The starting design is a 124-residue nanobody (VHH), modelled against a loop, a strand and a nearby helix of a DUF4265 domain-containing protein from Actinomycetes.

Target sequence: MGVLYGYFAAADDDDAVRAVVREDGEPIATGYDGFDGNGVDPVISLLPAEVLLTGRAVEVVEADARRGHVVAMIDEGEVLCLSLTDSLRDALASTDRASLHGVARDWAASDVFDTPPDPDDIVGFLNQAADLADGAIEWGYRLYCWVCV

Starting nanobody: QLQLVESGGGLVQAGGSLRLSCTASGRAHAMGWFRQGPGKEREFVASIIGVGGYTYYADSVKGRFTISRDNAKNTLYLQMNSLKSEDTAVYYCAKMPPPSGGGFYVDPSDYNVWGKGTRVTVSS

Predicted structure:
């Protein structure tokens, strides 16, 4: 049974809640800026990437109150909206795109993946996340992950 | 100020193909193609939204037209296949800054920057 993950930008937590309660689809299918997470979990799977990108100690990253904070829970937990840290958004926006290949390689090698992912998929995730973060900073938005169990 | 420049229009026989291009300056959340035929109002053709590139199409072009975007070049494309005489129109590209509440971007009023248009004529 597969869990779906979608990463998106919204103006604030209230806007993110509105994005996930929409009857007509997931946020990225209804016009919010975002991308298909391709199975990447925003708490466990994303952690090594966040450490690599921000350069912060893992304990600092794990202690950030926004990391994986549940801002909405719908249908008895079948649909969740989780916030991402502003540090991750900022790091994605400021990291040189050429450097993302090295981050992708180190991330793909981490213990969080049961099966080593295709390096191109991981680079694709980071490029899309960086594009999303660029827009979010330009427009004053924060990052979120929509989860469907 | 954001600017849009369309190209690729021309004369083509029915059943043929044509690819339109639109070069944009500046970042945009949504981009779309609209068209205006002789004596008609401007109508929606296709849109592409967000970094993930979700697409929507008017029923009249589904299966025949494909919208795509090259983010590195800030260029929007419309691949038009199996062209019909009713596809004859001036084609406009349009863009919109990020929305504050989502949407499908299928109405001309959803967009605030427009190109000058490129003419497509489909002959029998």
């Amino acid at each position: 049974m597969g869990v779906l993950y979608g990463y998106f930008a919204a103006a604030d937590d209230d806007d993110a809640v509105r994005a996930v309660v929409r009857e007509d689809g997931e946020p990225i299918a209804t016009g919010y800026d975002g991308f298909d997470g391709n199975g990447v979990d925003p708490v466990i799977s994303l952690l090594p990437a966040e450490v690599l990108l921000t350069g912060r100690a893992v304990e600092v990253v794990e202690a950030d109150a926004r990391r994986g904070h549940v801002v909405a829970m719908i249908d008895e937990g079948e649909v969740l909206c989780l916030s991402l840290t502003d540090s991750l958004r900022d790091a994605l926006a400021s990291t040189d795109r050429a450097s993302l290949h090295g981050v992708a390689r180190d991330w793909a090698a981490s213990d969080v993946f049961d099966t080593p992912p295709d390096p191109d998929d991981i680079v694709g995730f980071l490029n899309q996340a960086a594009d999303l973060a660029d827009g979010a900073i330009e427009w004053g938005y924060r990052l979120y992950c929509w989860v469907c169990v | 100020q954001l600017q849009l420049v369309e190209s690729g229009g021309g004369l083509v026989q029915a059943g043929g193909s044509l690819r339109l291009s639109c070069t944009a300056s500046g970042r945009a959340h949504a981009m779309g193609w609209f068209r205006q035929g002789p004596g008609k109002e401007r109508e929606f053709v296709a849109s592409i939204i967000g970094v993930g590139g979700y697409t929507y199409y008017a029923d009249s072009v589904k299966g025949r037209f494909t919208i795509s975007r090259d983010n590195a070049k800030n260029t929007l494309y419309l691949q038009m296949n199996s062209l019909k005489s009713e596809d004859t129109a001036v084609y406009y590209c349009a863009k919109m800054p990020p929305p504050s509440g989502g949407g499908f971007y299928v109405d001309p009023s959803d967009y605030n920057v427009w190109g000058k248009g490129t003419r497509v004529t489909v002959s029998s």

All structures and outcomes here are computed predictions, untested by experiment. Numbering is sequential along each chain, not an antibody scheme, and residues are the binder's unless marked as the target's.

His29, Ile49, Tyr54, Tyr56, Gly103 and Phe104 line the target stretch from Ile28 to Asp33. Val51 and Gly52 make backbone hydrogen bonds to target Asp33 and Gly34. Arg27 forms a salt bridge with Asp134 on the target helix, while Pro98 rests on target Trp139 and Tyr141.

The first mutant is Ala28Ile/Ile49Val/Pro98Gly/Phe104Tyr. Ala28 grazes target Trp139, Pro98 lies on the aromatic pair, and Ile49 and Phe104 touch target Gly31 and Thr30. The predicted effect is negative. No reliable pose emerges; losing the rigid proline ring may contribute, but the mutations cannot be separated.

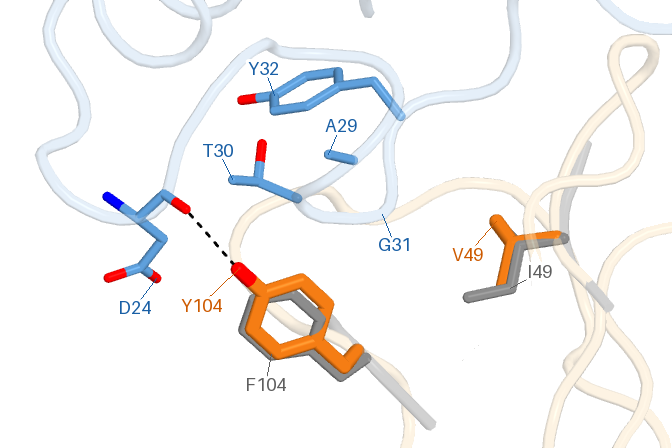
Phe104Tyr and Ile49Val near target Thr30 and Gly31, with old side chains gray, new ones orange and target residues blue. These views use one predicted model apiece and draw its polar contacts as dashes; a bond that most other predictions lack is treated as absent in the text.

Gly50Lys/Tyr111Ile changes a glycine that brushes target Asp33 and Gly34, and a tyrosine with no lasting contact. Here the predicted effect is negative. The mutant cannot be placed with confidence, so contacts offer no explanation.

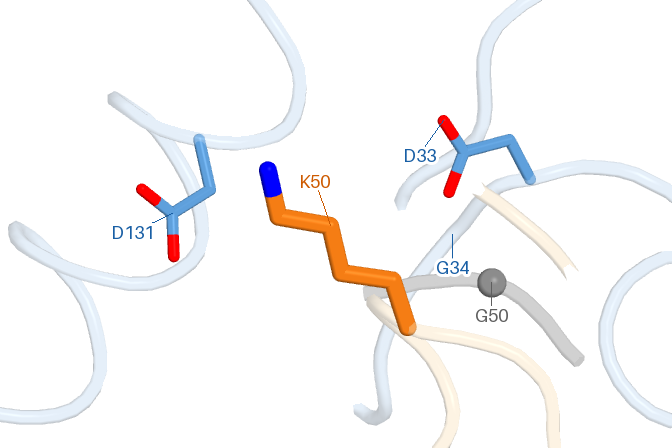
Gly50Lys, overlaid on the earlier pose, beside target Asp33, Gly34 and Asp131.

In Val51Asn/Gly102Leu, the original valine sits against target Phe35, Asp131 and Leu132, and the glycine skims target Thr30 to Tyr32. The pair has a negative predicted effect. Its placement is uncertain, though a polar amide plausibly suits the valine's partly hydrophobic site poorly.

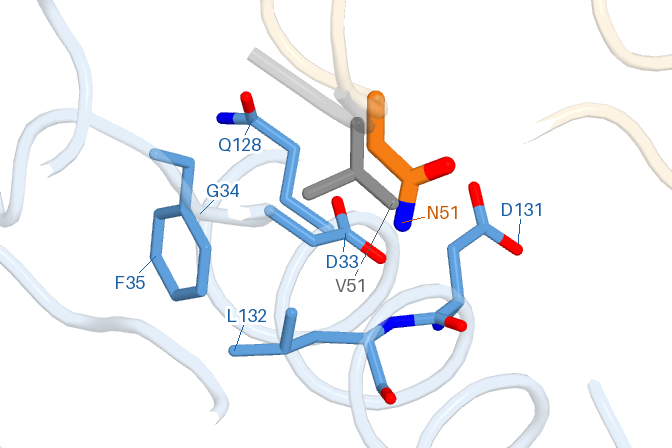
Val51Asn, overlaid on the earlier pose, among target Phe35, Asp131 and Leu132.

Ile49Leu/Gly52Ser/Ser100Tyr alters the contact with target Gly31, the glycine bonded to target Gly34, and a serine just reaching target Asp15 and Tyr141. The predicted effect is negative, with no dependable pose to show why.

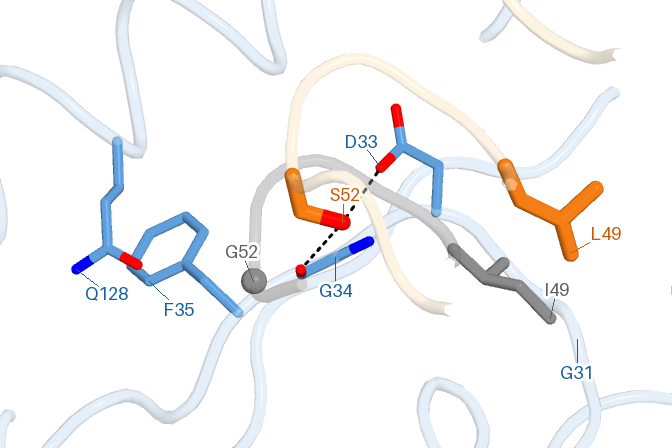
Gly52Ser and Ile49Leu near target Gly31, Asp33 and Gly34.

Next is Tyr54Arg/Ser100Tyr/Gly103Glu/Phe104Leu. Besides the lightly engaged Ser100, it replaces Tyr54, on target Ile28 and Ala29, and Gly103 and Phe104, both on target Thr30. The predicted effect is negative, and the start remains the working design. The pose is unresolved; a disturbed hold on the target loop is one possible cause.

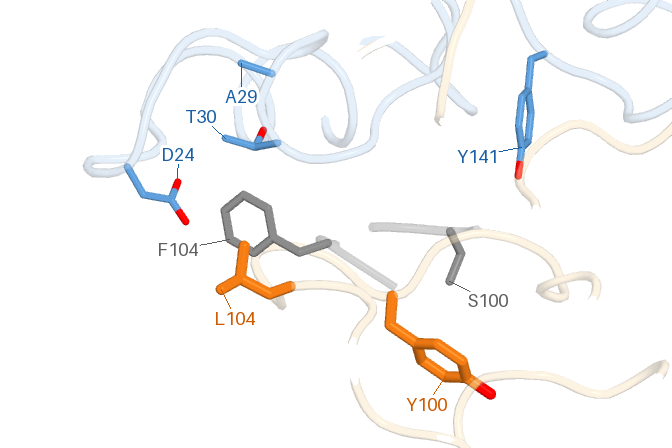
Ser100Tyr and Phe104Leu, overlaid on the earlier pose, with target Thr30 and Tyr141.

Ile49Leu/Gly50Lys/Gly52Ser/Ser100Tyr recombines earlier mutations, at residues facing target Gly31, Asp33 and Gly34 and, for Ser100, target Asp15 and Tyr141. The predicted effect is positive, and this becomes the working design. The pose shifts: Leu49 leans on target Asp33, Lys50 and Ser52 hydrogen-bond to it, and Lys50 forms a salt bridge with target Asp134. Tyr100 lies against target Ala11 and Asp15 and hydrogen-bonds to target Arg18. The same set without Gly50Lys was unfavorable, so the lysine matters in this background, probably by complementing the acidic helix. Its earlier showing with Tyr111Ile suggests that it needs these partners.

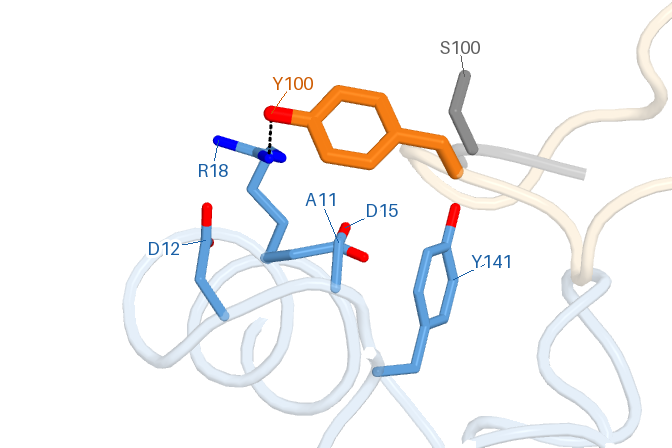
Ser100Tyr with target Ala11, Asp15 and Arg18.

Leu49Ile/Val51Gln/Pro98Tyr/Tyr100Trp replaces residues resting on target Asp33, Phe35, Trp139 and Asp15, respectively. A strongly negative predicted effect follows. No trustworthy pose remains, perhaps because several fitted side chains change shape at once.

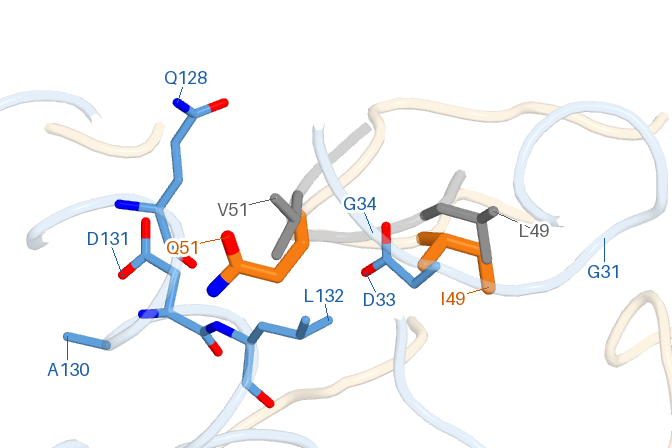
Val51Gln and Leu49Ile, overlaid on the earlier pose, near target Asp33, Asp131 and Leu132.

Lys50Asn/Val51Asn/Pro97Leu/Gly102Leu involves the salt bridge to target Asp134, the valine's site, a proline on target Trp139 and a backbone bond to target Tyr32. The predicted effect is strongly negative. Without a reliable pose, lost charge pairing and hydrophobic contact are only likely causes.

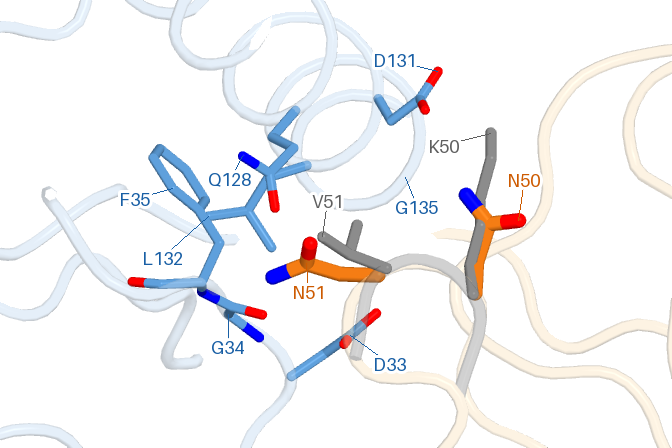
Val51Asn and Lys50Asn, overlaid on the earlier pose, near target Asp33, Phe35 and Asp131.

In Phe104Ile/Tyr105Asp/Val106Thr/Asn112Asp, only Tyr105 and Asn112 begin with even a light touch, on target Tyr141 and Trp139. The predicted effect is strongly positive, and all four are carried forward. None of the new residues holds a steady contact. Elsewhere His29 gains hydrogen bonds to target Asp33 and Glu138, while the Lys50 salt bridge lapses. The contacts do not readily explain so large a gain; a change in the conformation of the binder's long loop is possible.

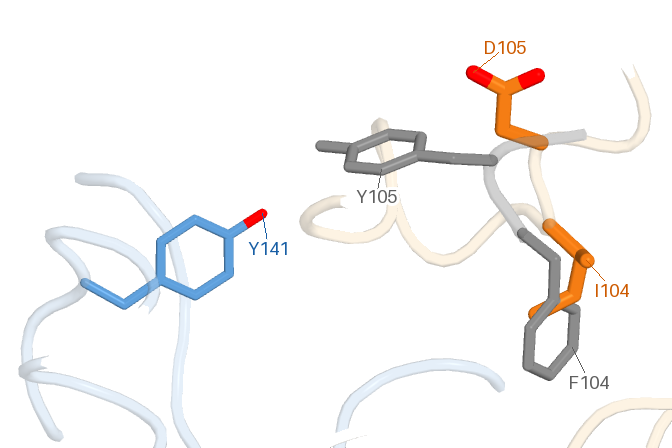
Phe104Ile and Tyr105Asp with target Tyr141.

His29Gly/Tyr54Ser/Tyr111Ile removes a histidine touching target Asp33, Gly135, Glu138 and Trp139, a tyrosine now on target Thr30 and Gly31, and the unengaged Tyr111. With a positive predicted effect, it becomes the working design. Gly29 keeps the backbone bond to target Glu138, Ser54 and Ile111 make no stable contact, and Lys50 regains target Asp134. Less bulk may let the binder settle against the helix.

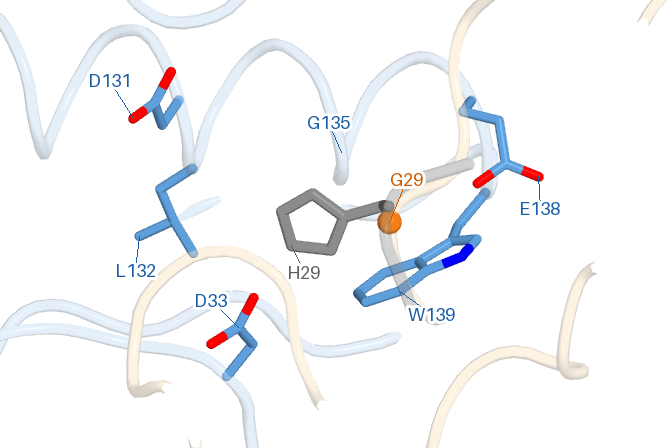
His29Gly beside target Asp33, Gly135, Glu138 and Trp139.

Ala28Leu/Gly103Arg enlarges an alanine grazing target Glu138 and a glycine now without a regular partner. The predicted effect is positive, and both are kept. Leu28 and Arg103 only brush target Glu138 and Gly31, Lys95 loses a salt bridge to target Glu138, and Arg27 and Lys50 approach the like-charged target Arg97. These contacts leave the gain unexplained.

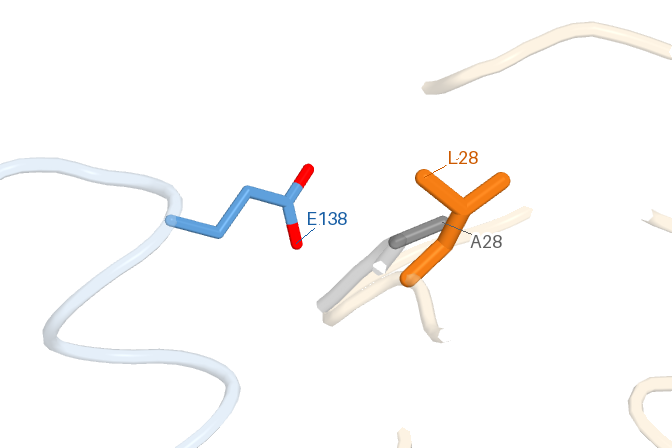
Ala28Leu next to target Glu138.

Arg27Leu/Gly29Lys/Tyr100Arg/Arg103Tyr changes the partners of target Asp134, Glu138, Arg18 and, marginally, Gly31. Its predicted effect is strongly negative. Lys29 pairs with target Asp134, but Leu27 and Tyr103 are disengaged and Arg100 merely skims target Tyr141. A replacement salt bridge apparently cannot offset the lost contacts, and arginine may be unwelcome near target Arg18.

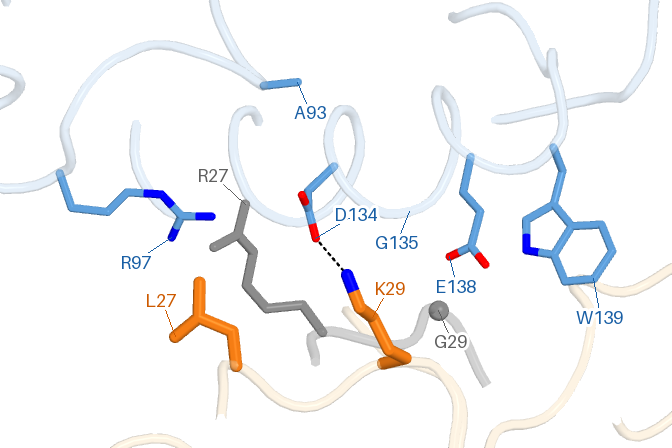
Gly29Lys and Arg27Leu near target Arg97, Asp134 and Glu138.

Arg27Tyr/Leu28Arg/Pro98Gly/Gly101Pro acts on residues meeting target Asp134, Glu138, the aromatic pair and, through the Gly101 backbone, target Asp15. The predicted effect is negative by a wide margin. In a shifted pose, Tyr27 lies on target Glu138 and Arg28 bridges to target Asp134, while Gly98 and Pro101 hardly make contact. Glycine has no ring to pack and proline no backbone NH to donate, which may loosen this loop.

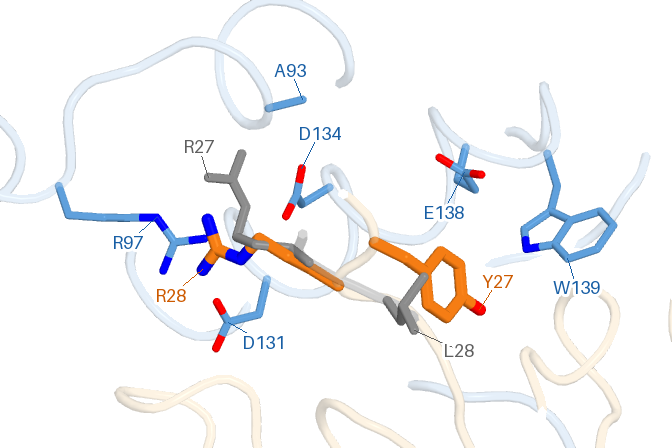
Arg27Tyr and Leu28Arg near target Arg97, Asp134 and Glu138.

In Gly29Ala/Ser52Asp/Arg103Lys, the glycine starts bonded to target Glu138, the serine to target Asp33 and Gly34, and the arginine close to target Gly31. The predicted effect is negative. Ala29 adds contact with target Gly135 and Trp139, but Asp52 puts a like charge beside target Asp33, and Lys50 loses its hydrogen bond and salt bridge. Repulsion is a likely contributor.

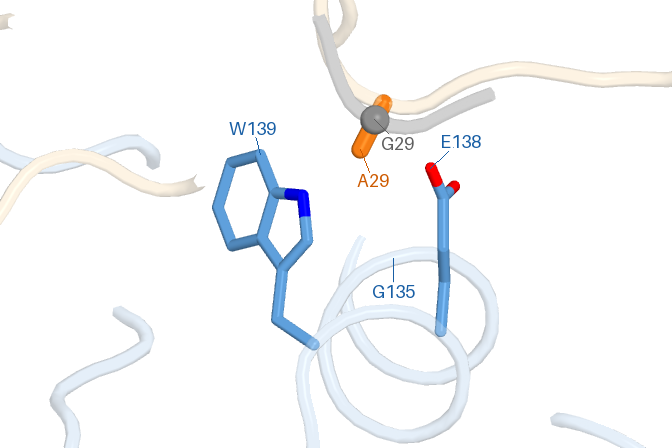
Gly29Ala with target Gly135, Glu138 and Trp139.

Leu28Ile/Leu49Lys/Tyr100His replaces leucines at target Glu138 and Asp33 and the tyrosine spanning target Ala11, Asp15 and Arg18. This gives a large negative predicted effect. Ile28 stays peripheral and Lys49 spreads over target Gly31 to Asp33, but His100 finds no steady partner and Gly29 loses its bond. Vacating the tyrosine's site may outweigh the new loop contacts.

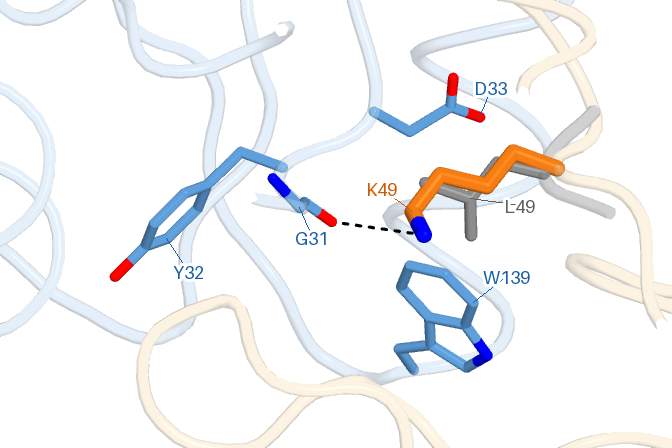
Leu49Lys along target Gly31, Tyr32 and Asp33.

Leu28Arg/Ser52Asn/Pro98Trp/Tyr100Val alters neighbors of target Glu138, Asp33, Trp139 and Arg18, in that order. The predicted effect is strongly negative. Arg28 pairs with target Asp134, Asn52 keeps the backbone bonds, and Trp98 reaches as far as target Ala9 and Leu132. However, Val100 leaves the tyrosine's site empty and Pro99 comes off target Trp139, so the added contacts seem not to replace the established ones.

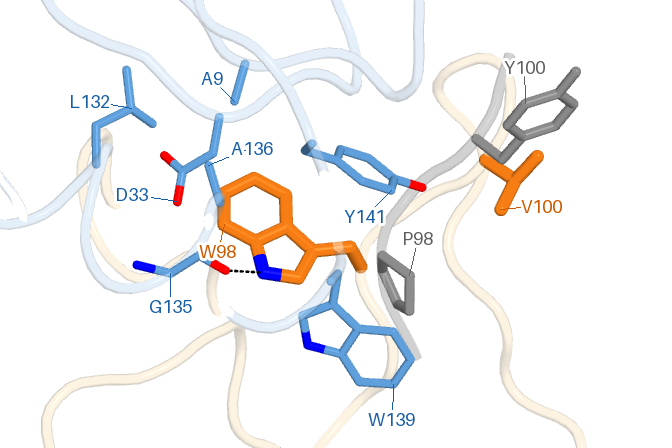
Pro98Trp and Tyr100Val with target Ala9, Leu132, Trp139 and Tyr141.

Arg27Tyr/Leu28His/Gly101Ile revisits the salt bridge to target Asp134, the glancing touch on target Glu138 and the backbone bond to target Asp15. Its predicted effect is sharply negative. The binder moves, putting Tyr27 on target Glu138 and Trp139, His28 on target Asp134, and Ile101 on target Arg18 and Tyr32. The missing charge or the added loop bulk could be responsible.

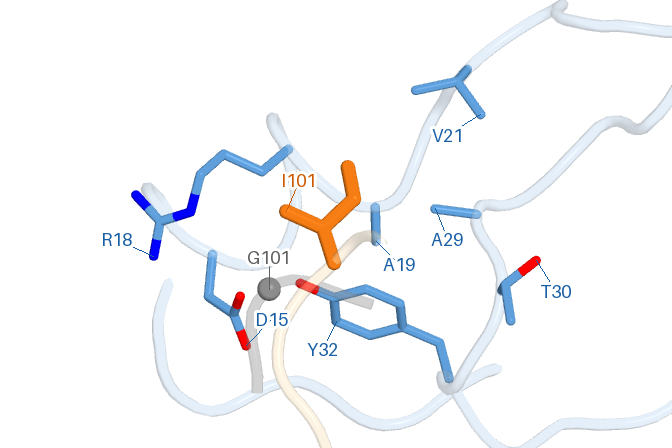
Gly101Ile among target Asp15, Arg18 and Tyr32.

Leu28Ala/Leu49Gly/Lys50Gly/Val51Leu changes the peripheral Leu28 and the run of residues gripping target Asp33 and the adjacent helix. The predicted effect is strongly negative. The pose shifts, and Ala28, Gly49 and Gly50 contribute little or no contact. Leu51 still reaches target Phe35 and Leu132, but Ser52 loses a bond to target Asp33. Stripping the side chains at 49 and 50 probably leaves this segment poorly anchored.

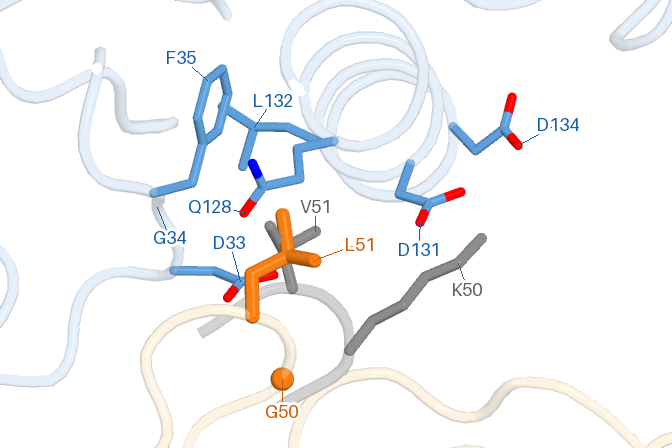
Val51Leu and Lys50Gly near target Asp33, Phe35, Leu132 and Asp134.

The best design overall is the working design reached with Ala28Leu/Gly103Arg. Relative to the start, the predicted effect of its accumulated mutations is strongly positive, and its interface is modelled with confidence.

Final nanobody: QLQLVESGGGLVQAGGSLRLSCTASGRLGAMGWFRQGPGKEREFVASILKVSGSTYYADSVKGRFTISRDNAKNTLYLQMNSLKSEDTAVYYCAKMPPPYGGRIDTDPSDIDVWGKGTRVTVSS

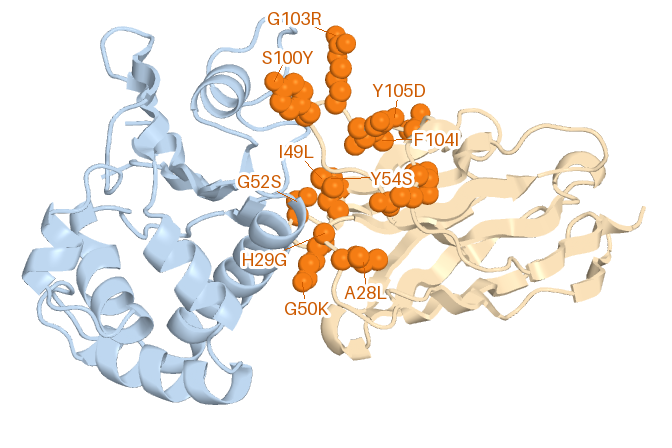
The whole final complex, with the target pale blue, the binder pale orange and side chains that differ from the start as orange spheres.

The predictions favor a binder that grips target Asp33 and Gly34 with positions 49 to 52: leucine for packing, lysine to reach target Asp134, a compact hydrophobic valine against target Phe35 and Leu132, and a small, neutral, hydrogen-bonding serine. Along the acidic helix they favor a positive Arg27 and a minimal Gly29, whose backbone bonds to target Glu138. In the long loop they favor Pro98 and Pro99 at target Trp139 and Tyr141, Tyr100 across target Ala11, Asp15 and Arg18, and glycines at 101 and 102 for backbone bonds. The Ile104/Asp105/Thr106/Asp112 set is also favored, despite making no steady contact.

The predictions weigh against an acid at 52, polar or larger residues at 51, replacing Pro98 or Tyr100, bulk at 101 or 102, and removing the charge at 27 or 50. Because the mutations came in groups, most of these preferences are inferences about combinations, and extra contacts alone are a poor guide to a better predicted design.